Client: Which surface of the target does this binder cover? The target is an immunity protein 35 domain-containing protein from Stenotrophomonas, and the design is an 83-residue minibinder.

Target sequence: MIQLEEARRRVEAALASDDEPVAITHEHEVVEGWLFGFQSLRYLQSGEISDALAGNGPIFVDRHTGEQHALGTACAPEEALRQHLAQRRPPCDVAAVDC

Starting binder sequence: SNYIYEAYIFDLNTKEFSDKIGEAESIEELYEKIKGLMSEEAKEEFEKKAGFLFELLSYIEPYAIDDDENKVAFFIFAVRKNQ

A model of the two together, with the target as the first chain:
């Protein structure tokens, strides 16, 4: 299992860009991991709406695998997570490293 | 709510933002103020998301609703009330 600090670091690394630096603006812990929101540093510093990102939805980080998944905006963030988890098999309880 | 919701128009042809086109203390009130500018498709999309737009804005601010018929996008912000 990873911790929040590692999850945040991985999201920051995945979002890193030379031409559009971003920062995490929202972190919400759930049983399965974390939901992150983010925005451009230019917008956060300038307040100019033309600097803002309009993203694809929150990023989910699985605490067991450390994998990142961009969730859509078709429904509420926690519902999008529930739908995401329902489409995959959870890590097996028999694989006891975290259990 | 502890938020003021604000709306802007982004012109898809000129690539410029309007001045603020509306603000309200609720998503429903904001919609009533701006829906006259929206195509039927954009209104349907807004109505579908209105019940959870507050939650989306916690992660993605602004949220943009495309209105291809009118060649614009509606940008929605949630701004904490000054207090």
């Amino acid at each position: 299992m990873i911790q929040l600090e590692e999850a945040r670091r991985r999201v920051e690394a995945a979002l890193a860009s030379d031409d559009e630096p971003v920062a995490i603006t929202h972190e919400h812990e759930v049983v399965e991991g974390w939901l992150f929101g983010f925005q451009s540093l230019r917008y956060l510093q300038s307040g100019e709406i033309s600097d803002a990102l309009a993203g694809n939805g929150p990023i989910f980080v699985d605490r067991h695998t450390g994998e990142q998944h961009a969730l859509g905006t078709a429904c509420a963030p926690e519902e999008a997570l529930r739908q995401h988890l329902a489409q995959r098999r959870p890590p097996c309880d028999v694989a006891a490293v975290d259990c | 709510s502890n938020y003021i919701y604000e709306a802007y128009i982004f012109d898809l042809n000129t690539k410029e933002f309007s001045d603020k086109i509306g603000e309200a203390e609720s998503i429903e009130e904001l919609y009533e103020k701006i829906k006259g500018l929206m195509s039927e498709e954009a209104k349907e999309e807004f109505e579908k998301k209105a019940g959870f737009l507050f939650e989306l804005l916690s992660y993605i601010e602004p949220y943009a609703i495309d209105d291809d018929e009118n060649k614009v996008a509606f940008f929605i912000f949630a701004v904490r009330k000054n207090q």

Consultant: It covers the target's strands around His26 and Leu35 to Gln39, a helical patch at Ile49 and Ser50, the loop from Ala52 to Pro58, and the stretch from Thr73 to Pro77. All structures and binding effects here are inferred by computation, not observed. Each variant is compared with the working design, meaning the best so far.

Client: What happens with glutamine in place of Tyr63, on the binder's fourth strand?

Consultant: The predicted effect is negative. The tyrosine rests against the target's Thr73, and losing that packing may be costly in this setting. The variant has no reliable bound structure, so what glutamine does is unclear.

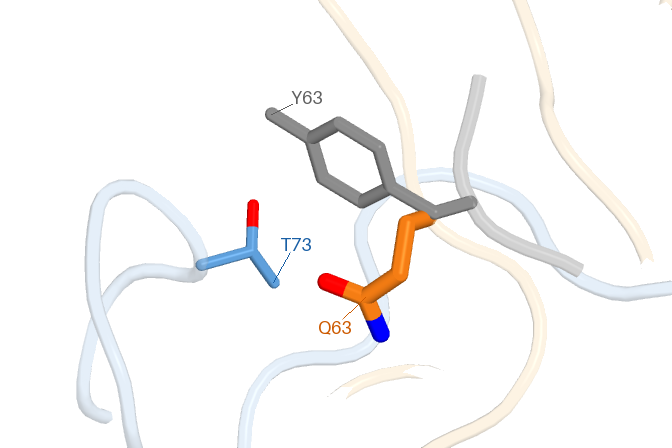
Glutamine in place of binder Tyr63 near target Thr73, with the old side chain gray, the new one orange and target residues blue. The close-ups each come from a single predicted structure, whose polar contacts are dashed; the discussion ignores those that don't recur across predictions.

Client: And tyrosine in place of Phe52, in a loop, with serine in place of Tyr59, in the third helix?

Consultant: Together they have a negative predicted effect. Phe52 lies along target residues Ala74 to Ala76, while Tyr59 contacts the target's His26, Leu35, Phe36, Gly37, Pro58 and Pro77. Serine is probably too small to fill that site, but the variant's placement is uncertain and either swap could be responsible.

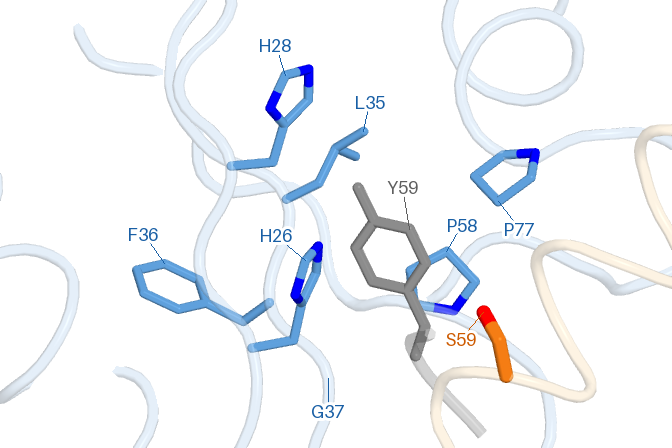
Serine in place of Tyr59, overlaid on the earlier pose beside target His26, Leu35, Phe36 and Pro58.

Client: What about threonine in place of Leu56, in that helix, and methionine in place of Ile60, in the following loop?

Consultant: The prediction is negative. Leu56 sits against the target's Thr73 and Pro77, and Ile60 against its Asn56 and Gly57. Threonine is shorter than leucine and less suited to helices, which may matter, though no dependable model shows either new side chain's contacts.

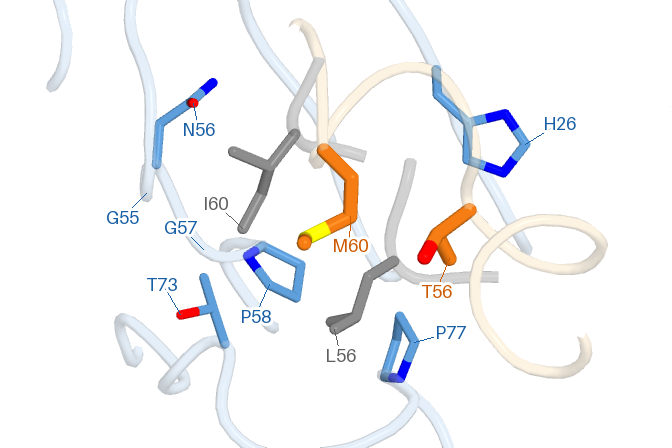
Threonine in place of Leu56 and methionine in place of Ile60, with target Asn56, Gly57, Thr73 and Pro77.

Client: How does methionine in place of Tyr8, on the first strand, fare with tyrosine in place of Glu55, on the third helix?

Consultant: That pair's predicted effect is negative. Tyr8 contacts the target's Ile49, and Glu55 lies near the like-charged target Glu78. Any relief from removing that repulsion seems to be outweighed, perhaps by losing the ring at position 8. How this variant would sit is unresolved.

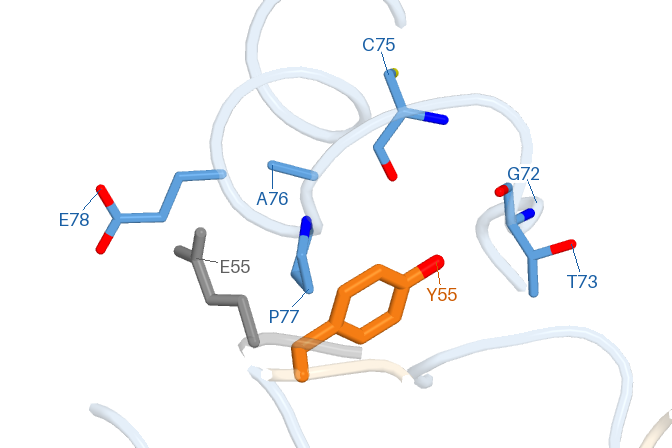
Tyrosine in place of Glu55, overlaid on the earlier pose near target Ala76, Pro77 and Glu78.

Client: Suppose the binder has valine in place of Tyr8 and asparagine in place of Tyr63?

Consultant: The computed effect is negative. The rings that meet the target's Ile49 and Thr73 both give way to shorter side chains, which plausibly reduces packing. There is no trustworthy complex to confirm that.

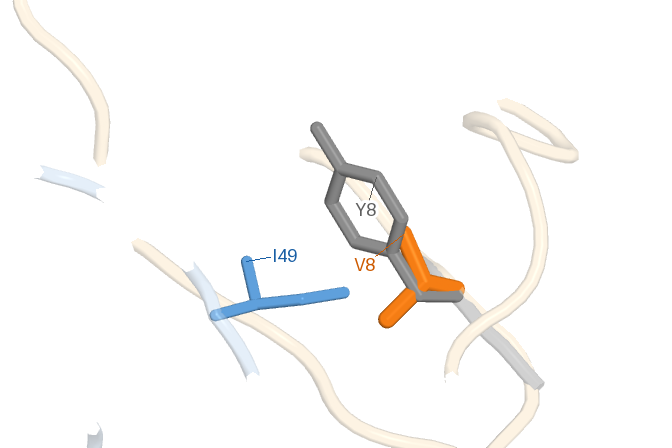
Valine in place of Tyr8, overlaid on the earlier pose beside target Ile49.

Client: What does aspartate in place of Tyr59 do alone?

Consultant: It has a negative predicted effect, so the start remains the working design. The variant cannot be placed reliably, but a short, charged side chain seems a poor substitute for a ring among the target's largely nonpolar Leu35, Phe36, Pro58 and Pro77. Burying a charge means stripping away its water.

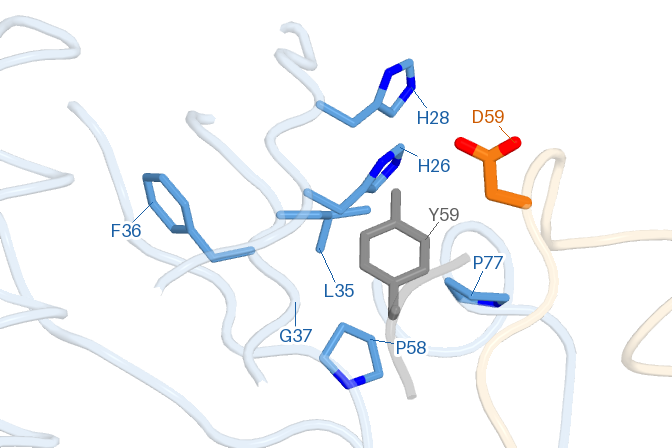
Aspartate in place of Tyr59, overlaid on the earlier pose among target Leu35, Phe36, Pro58 and Pro77.

Client: And glycine in place of Ile60?

Consultant: The predicted effect is strongly positive, and this becomes the working design. Isoleucine leans on the target's Asn56 and Gly57, whereas glycine hydrogen-bonds through its backbone to target Gln39. The backbone of binder Tyr59 gains bonds to target Thr25 and the backbone of target Phe38. Binder Lys49 shifts its bond with the target backbone from Thr73 to Ala74. Glycine has no side chain and unusual freedom to turn, which probably lets the binder settle against the target's strands.

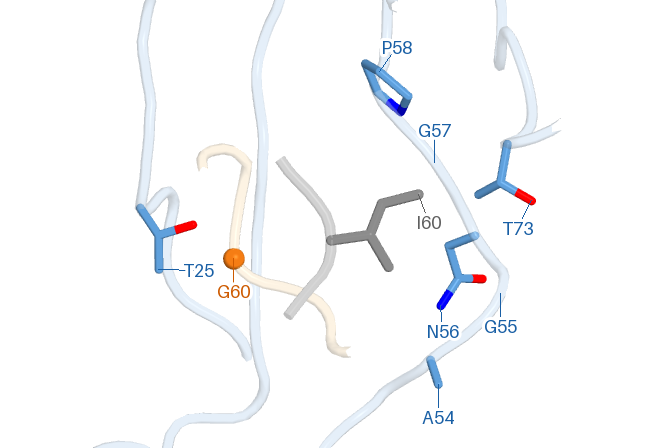
Glycine in place of Ile60, with target Thr25, Asn56 and Gly57.

Client: What follows from tyrosine in place of Lys49, in the second helix, plus lysine in place of Tyr59?

Consultant: A large negative effect is predicted, with no credible bound arrangement. The swaps remove the lysine that bonds to the target's Ala74 backbone and the ring that fills the site by target Phe36. The ring is the likelier loss, since the serine and aspartate variants there also fall behind.

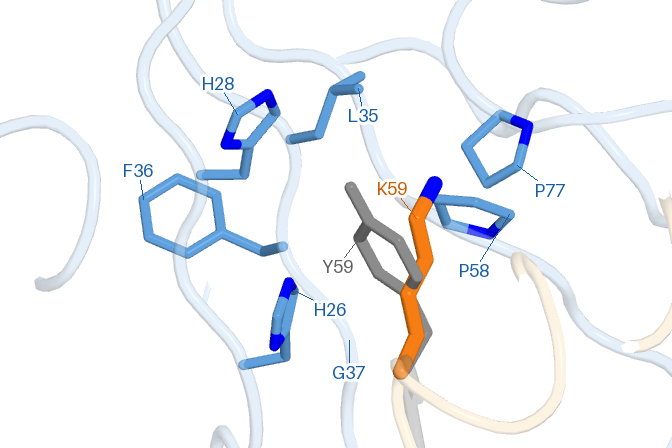
Lysine in place of Tyr59, overlaid on the earlier pose near target His26, Phe36 and Pro58.

Client: How about asparagine in place of Glu61, in the loop, with glutamine in place of Tyr63?

Consultant: The predicted effect is positive, and both swaps are carried forward. In the working design, Glu61 bonds to the target backbone at Ala54, Asn56 and Gly57; asparagine bonds to it at Phe38, Gly55 and Asn56. Gln63 trades packing on target Thr73 for a bond to the Asn56 backbone. Binder Pro62 also gains a backbone bond with target Gly55, and binder Phe75 meets target Ala54.

The same glutamine is unfavorable alone in the starting design. Either its value depends on its neighbors, or the asparagine more than pays for it.

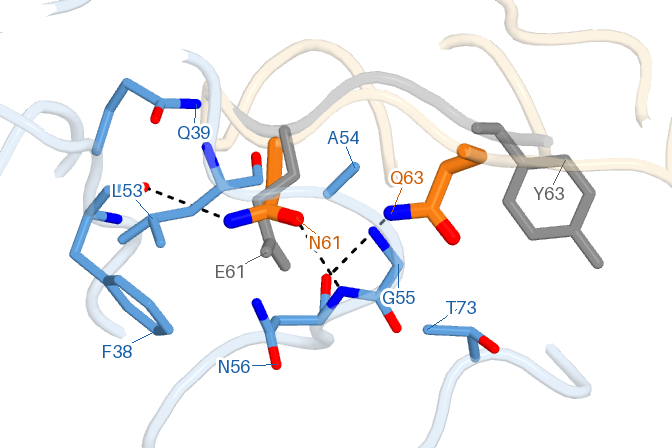
Asparagine in place of Glu61 and glutamine in place of Tyr63, with target Phe38, Gly55, Asn56 and Thr73.

Client: What of valine in place of Tyr8 with phenylalanine in place of Asn61?

Consultant: The prediction is strongly negative. Valine only grazes the target's Ile49, although binder Pro62 and Phe75 now reach it. Phenylalanine lies against target Gly37, Phe38 and Asn56 to Pro58 but gives up asparagine's hydrogen bonds. Bonds from binder Lys49 to target Thr73 and binder Ser58 to target His26 also disappear. Neither swap can be singled out.

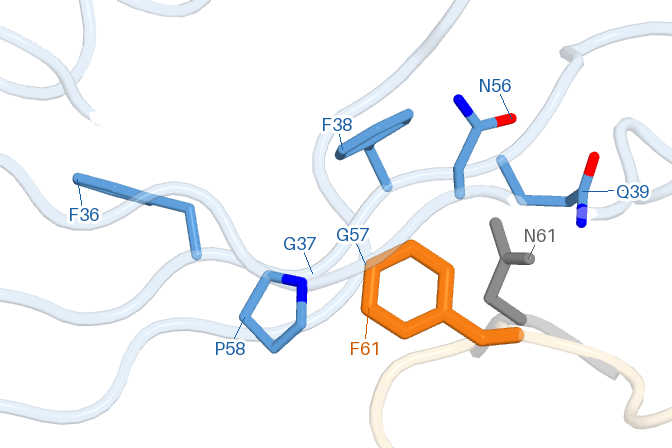
Phenylalanine in place of Asn61, with target Gly37, Phe38, Asn56 and Pro58.

Client: And glutamate in place of Phe17, on the second strand, with methionine in place of Glu55?

Consultant: Their predicted effect is negative by a wide margin. Phe17 covers the target's Ile49 and Ser50, while glutamate keeps only Ile49, a nonpolar neighbor that probably suits its charge poorly. Position 55 moves from target Pro77 to Ala76. Farther away, binder Tyr59, Gly60 and Asn61 lose their bonds to target Thr25, Gln39 and Phe38, respectively, suggesting a disturbance across the interface.

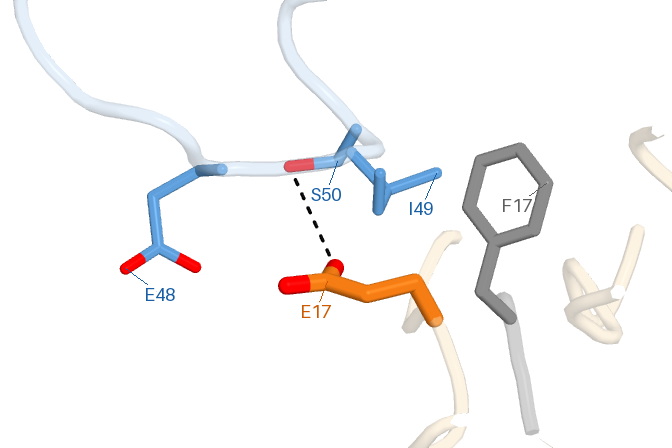
Glutamate in place of Phe17, beside target Glu48, Ile49 and Ser50.

Client: What does threonine in place of Leu56 do by itself?

Consultant: It has a large negative predicted effect. Leucine spans the target's Thr73 and Pro77, and with threonine no convincing complex emerges. This swap stands alone, so the cost belongs to position 56, perhaps through lost nonpolar reach or a less stable helix.

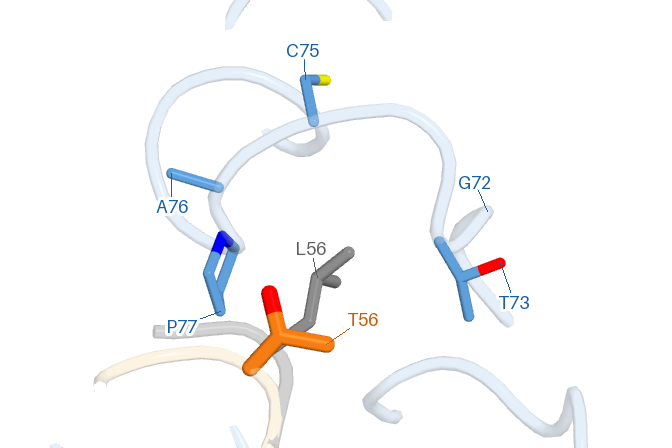
Threonine in place of Leu56, with target Thr73 and Pro77.

Client: Take alanine in place of Glu55 and isoleucine in place of Gln63. What results?

Consultant: The computed effect is sharply negative. Glu55 touches the target's Pro77 in the working design, and Gln63 bonds to the target's Asn56 backbone. An isoleucine side chain cannot hydrogen-bond, which may contribute, but the variant's geometry is too uncertain to tell.

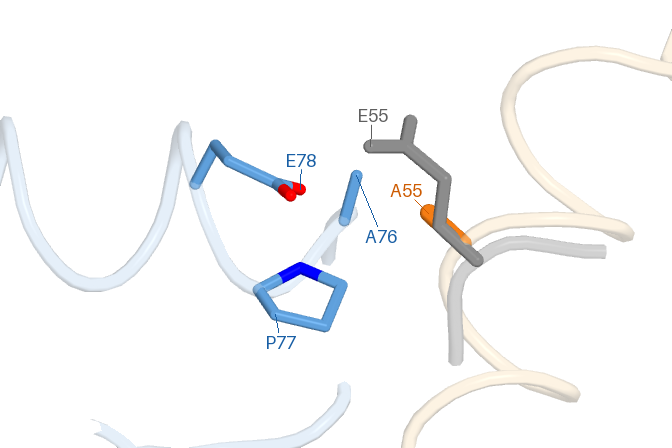
Alanine in place of Glu55, near target Ala76, Pro77 and Glu78.

Client: What about aspartate in place of Tyr8 and tyrosine in place of Ser18, a loop residue?

Consultant: That comes out strongly negative in the predictions, without a reliable structure. Ser18 has no consistent target contact, while aspartate puts a charge where a ring meets the target's Ile49. Every variant replacing Tyr8 fares worse, which suggests the ring matters, though each includes a second swap.

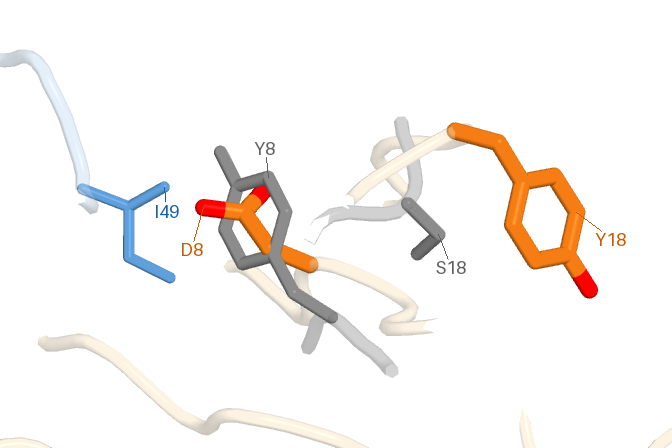
Aspartate in place of Tyr8 and tyrosine in place of Ser18, with target Ile49.

Client: And methionine in place of Asn61 with serine in place of its loop neighbor Pro62?

Consultant: The predicted effect is strongly negative. Methionine exchanges asparagine's hydrogen bonds for packing on target Asn56 to Pro58. Serine keeps the backbone bond with target Gly55 and adds a bond to the Leu53 backbone, but lacks proline's contact with target Ala54. Binder Lys49 and Ser58 lose their bonds too. Proline's rigidity may help hold this loop in shape, although the pair does not isolate it.

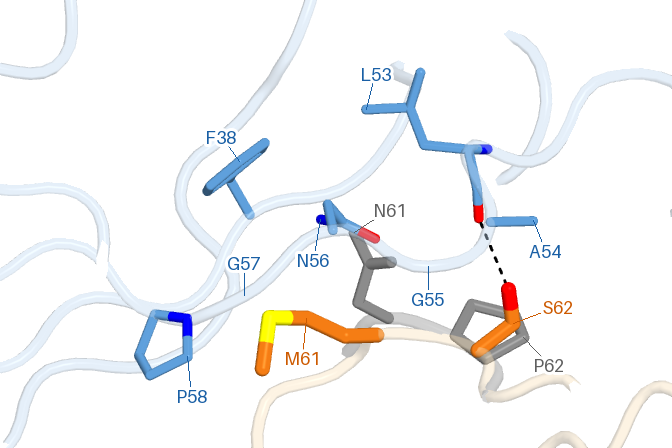
Methionine in place of Asn61 and serine in place of Pro62, along target Leu53 to Pro58.

Client: How does leucine in place of Asn61 fare with isoleucine in place of Ala64, on the fourth strand?

Consultant: The predicted effect is positive, and both enter the working design. Leucine replaces asparagine's hydrogen bonds with packing on the target's Gly37, Phe38 and Asn56 to Pro58. Isoleucine reaches target Ala54 and Gly55, where alanine makes no lasting contact. Binder Gln63 gains contact with target Thr73.

The Lys49 and Ser58 bonds vanish here as well, so their loss alone hardly explains the earlier setbacks. Phenylalanine at 61 touches the same residues as leucine, so the difference may lie in side-chain shape or in the accompanying swaps.

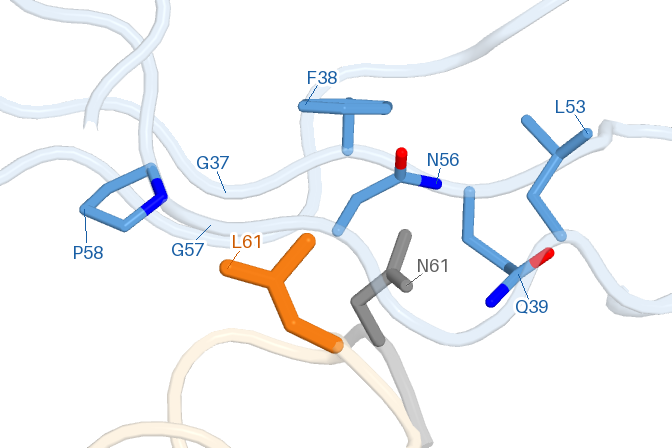
Leucine in place of Asn61, with target Gly37, Phe38, Asn56, Gly57 and Pro58.

Client: What happens with tyrosine in place of Leu56 and histidine in place of Phe77, on the binder's fifth strand?

Consultant: A negative effect is predicted. Tyrosine keeps leucine's contacts with target Thr73 and Pro77, spreads onto nearby residues, and bonds to the target backbone at Gly72 and Cys75. Histidine retains phenylalanine's contacts with target Tyr43 and Ile49 and bonds to Tyr43, but loses Ala52. The mostly richer contacts do not explain the result; burying polar groups is one possible cost.

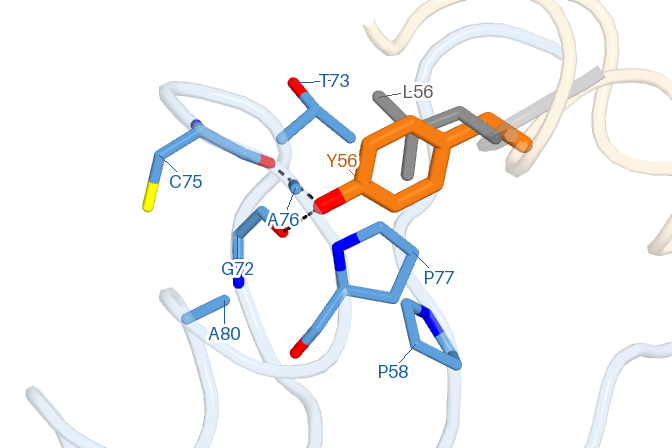
Tyrosine in place of Leu56, with target Gly72, Thr73, Cys75 and Pro77.

Client: Which design is best overall?

Consultant: The one with glycine in place of Ile60, leucine in place of Glu61, glutamine in place of Tyr63 and isoleucine in place of Ala64. Against the start, the predicted effect is strongly positive, and its interface is modelled with confidence.

Its sequence is: SNYIYEAYIFDLNTKEFSDKIGEAESIEELYEKIKGLMSEEAKEEFEKKAGFLFELLSYGLPQIIDDDENKVAFFIFAVRKNQ

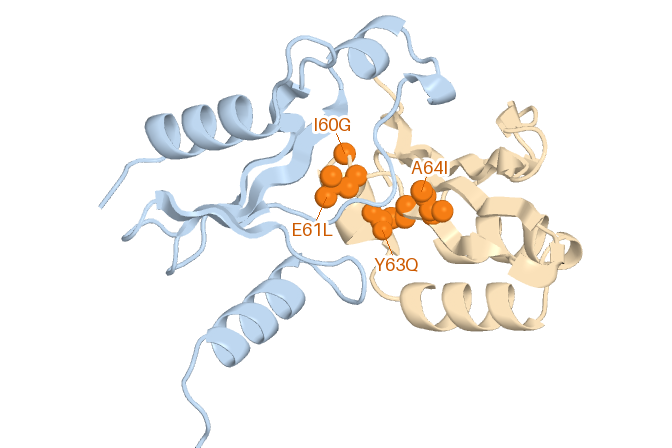
The whole final complex, with the target pale blue, the binder pale orange and side chains that differ from the start as orange spheres.

Client: So what does this target want from a binder?

Consultant: The predictions favor nonpolar packing around a loop that makes backbone hydrogen bonds. Single swaps give the clearest support for three binder residues: Tyr59 filling the site by target Leu35, Phe36 and Pro58, Gly60 bringing backbone to target Gln39, and Leu56 against target Thr73 and Pro77.

Paired swaps give less direct support for the binder's nonpolar Leu61, Pro62 and Ile64 and hydrogen-bonding Gln63 along the target's Ala54 to Pro58 loop. The same holds for aromatic rings at binder positions 8, 17 and 77 around target Ile49, and at 52 beside target Ala74 to Ala76.

The predictions argue against shrinking those rings or replacing them with charges, putting threonine at 56 or a bulky side chain at 60, and assuming that extra contacts make a better design.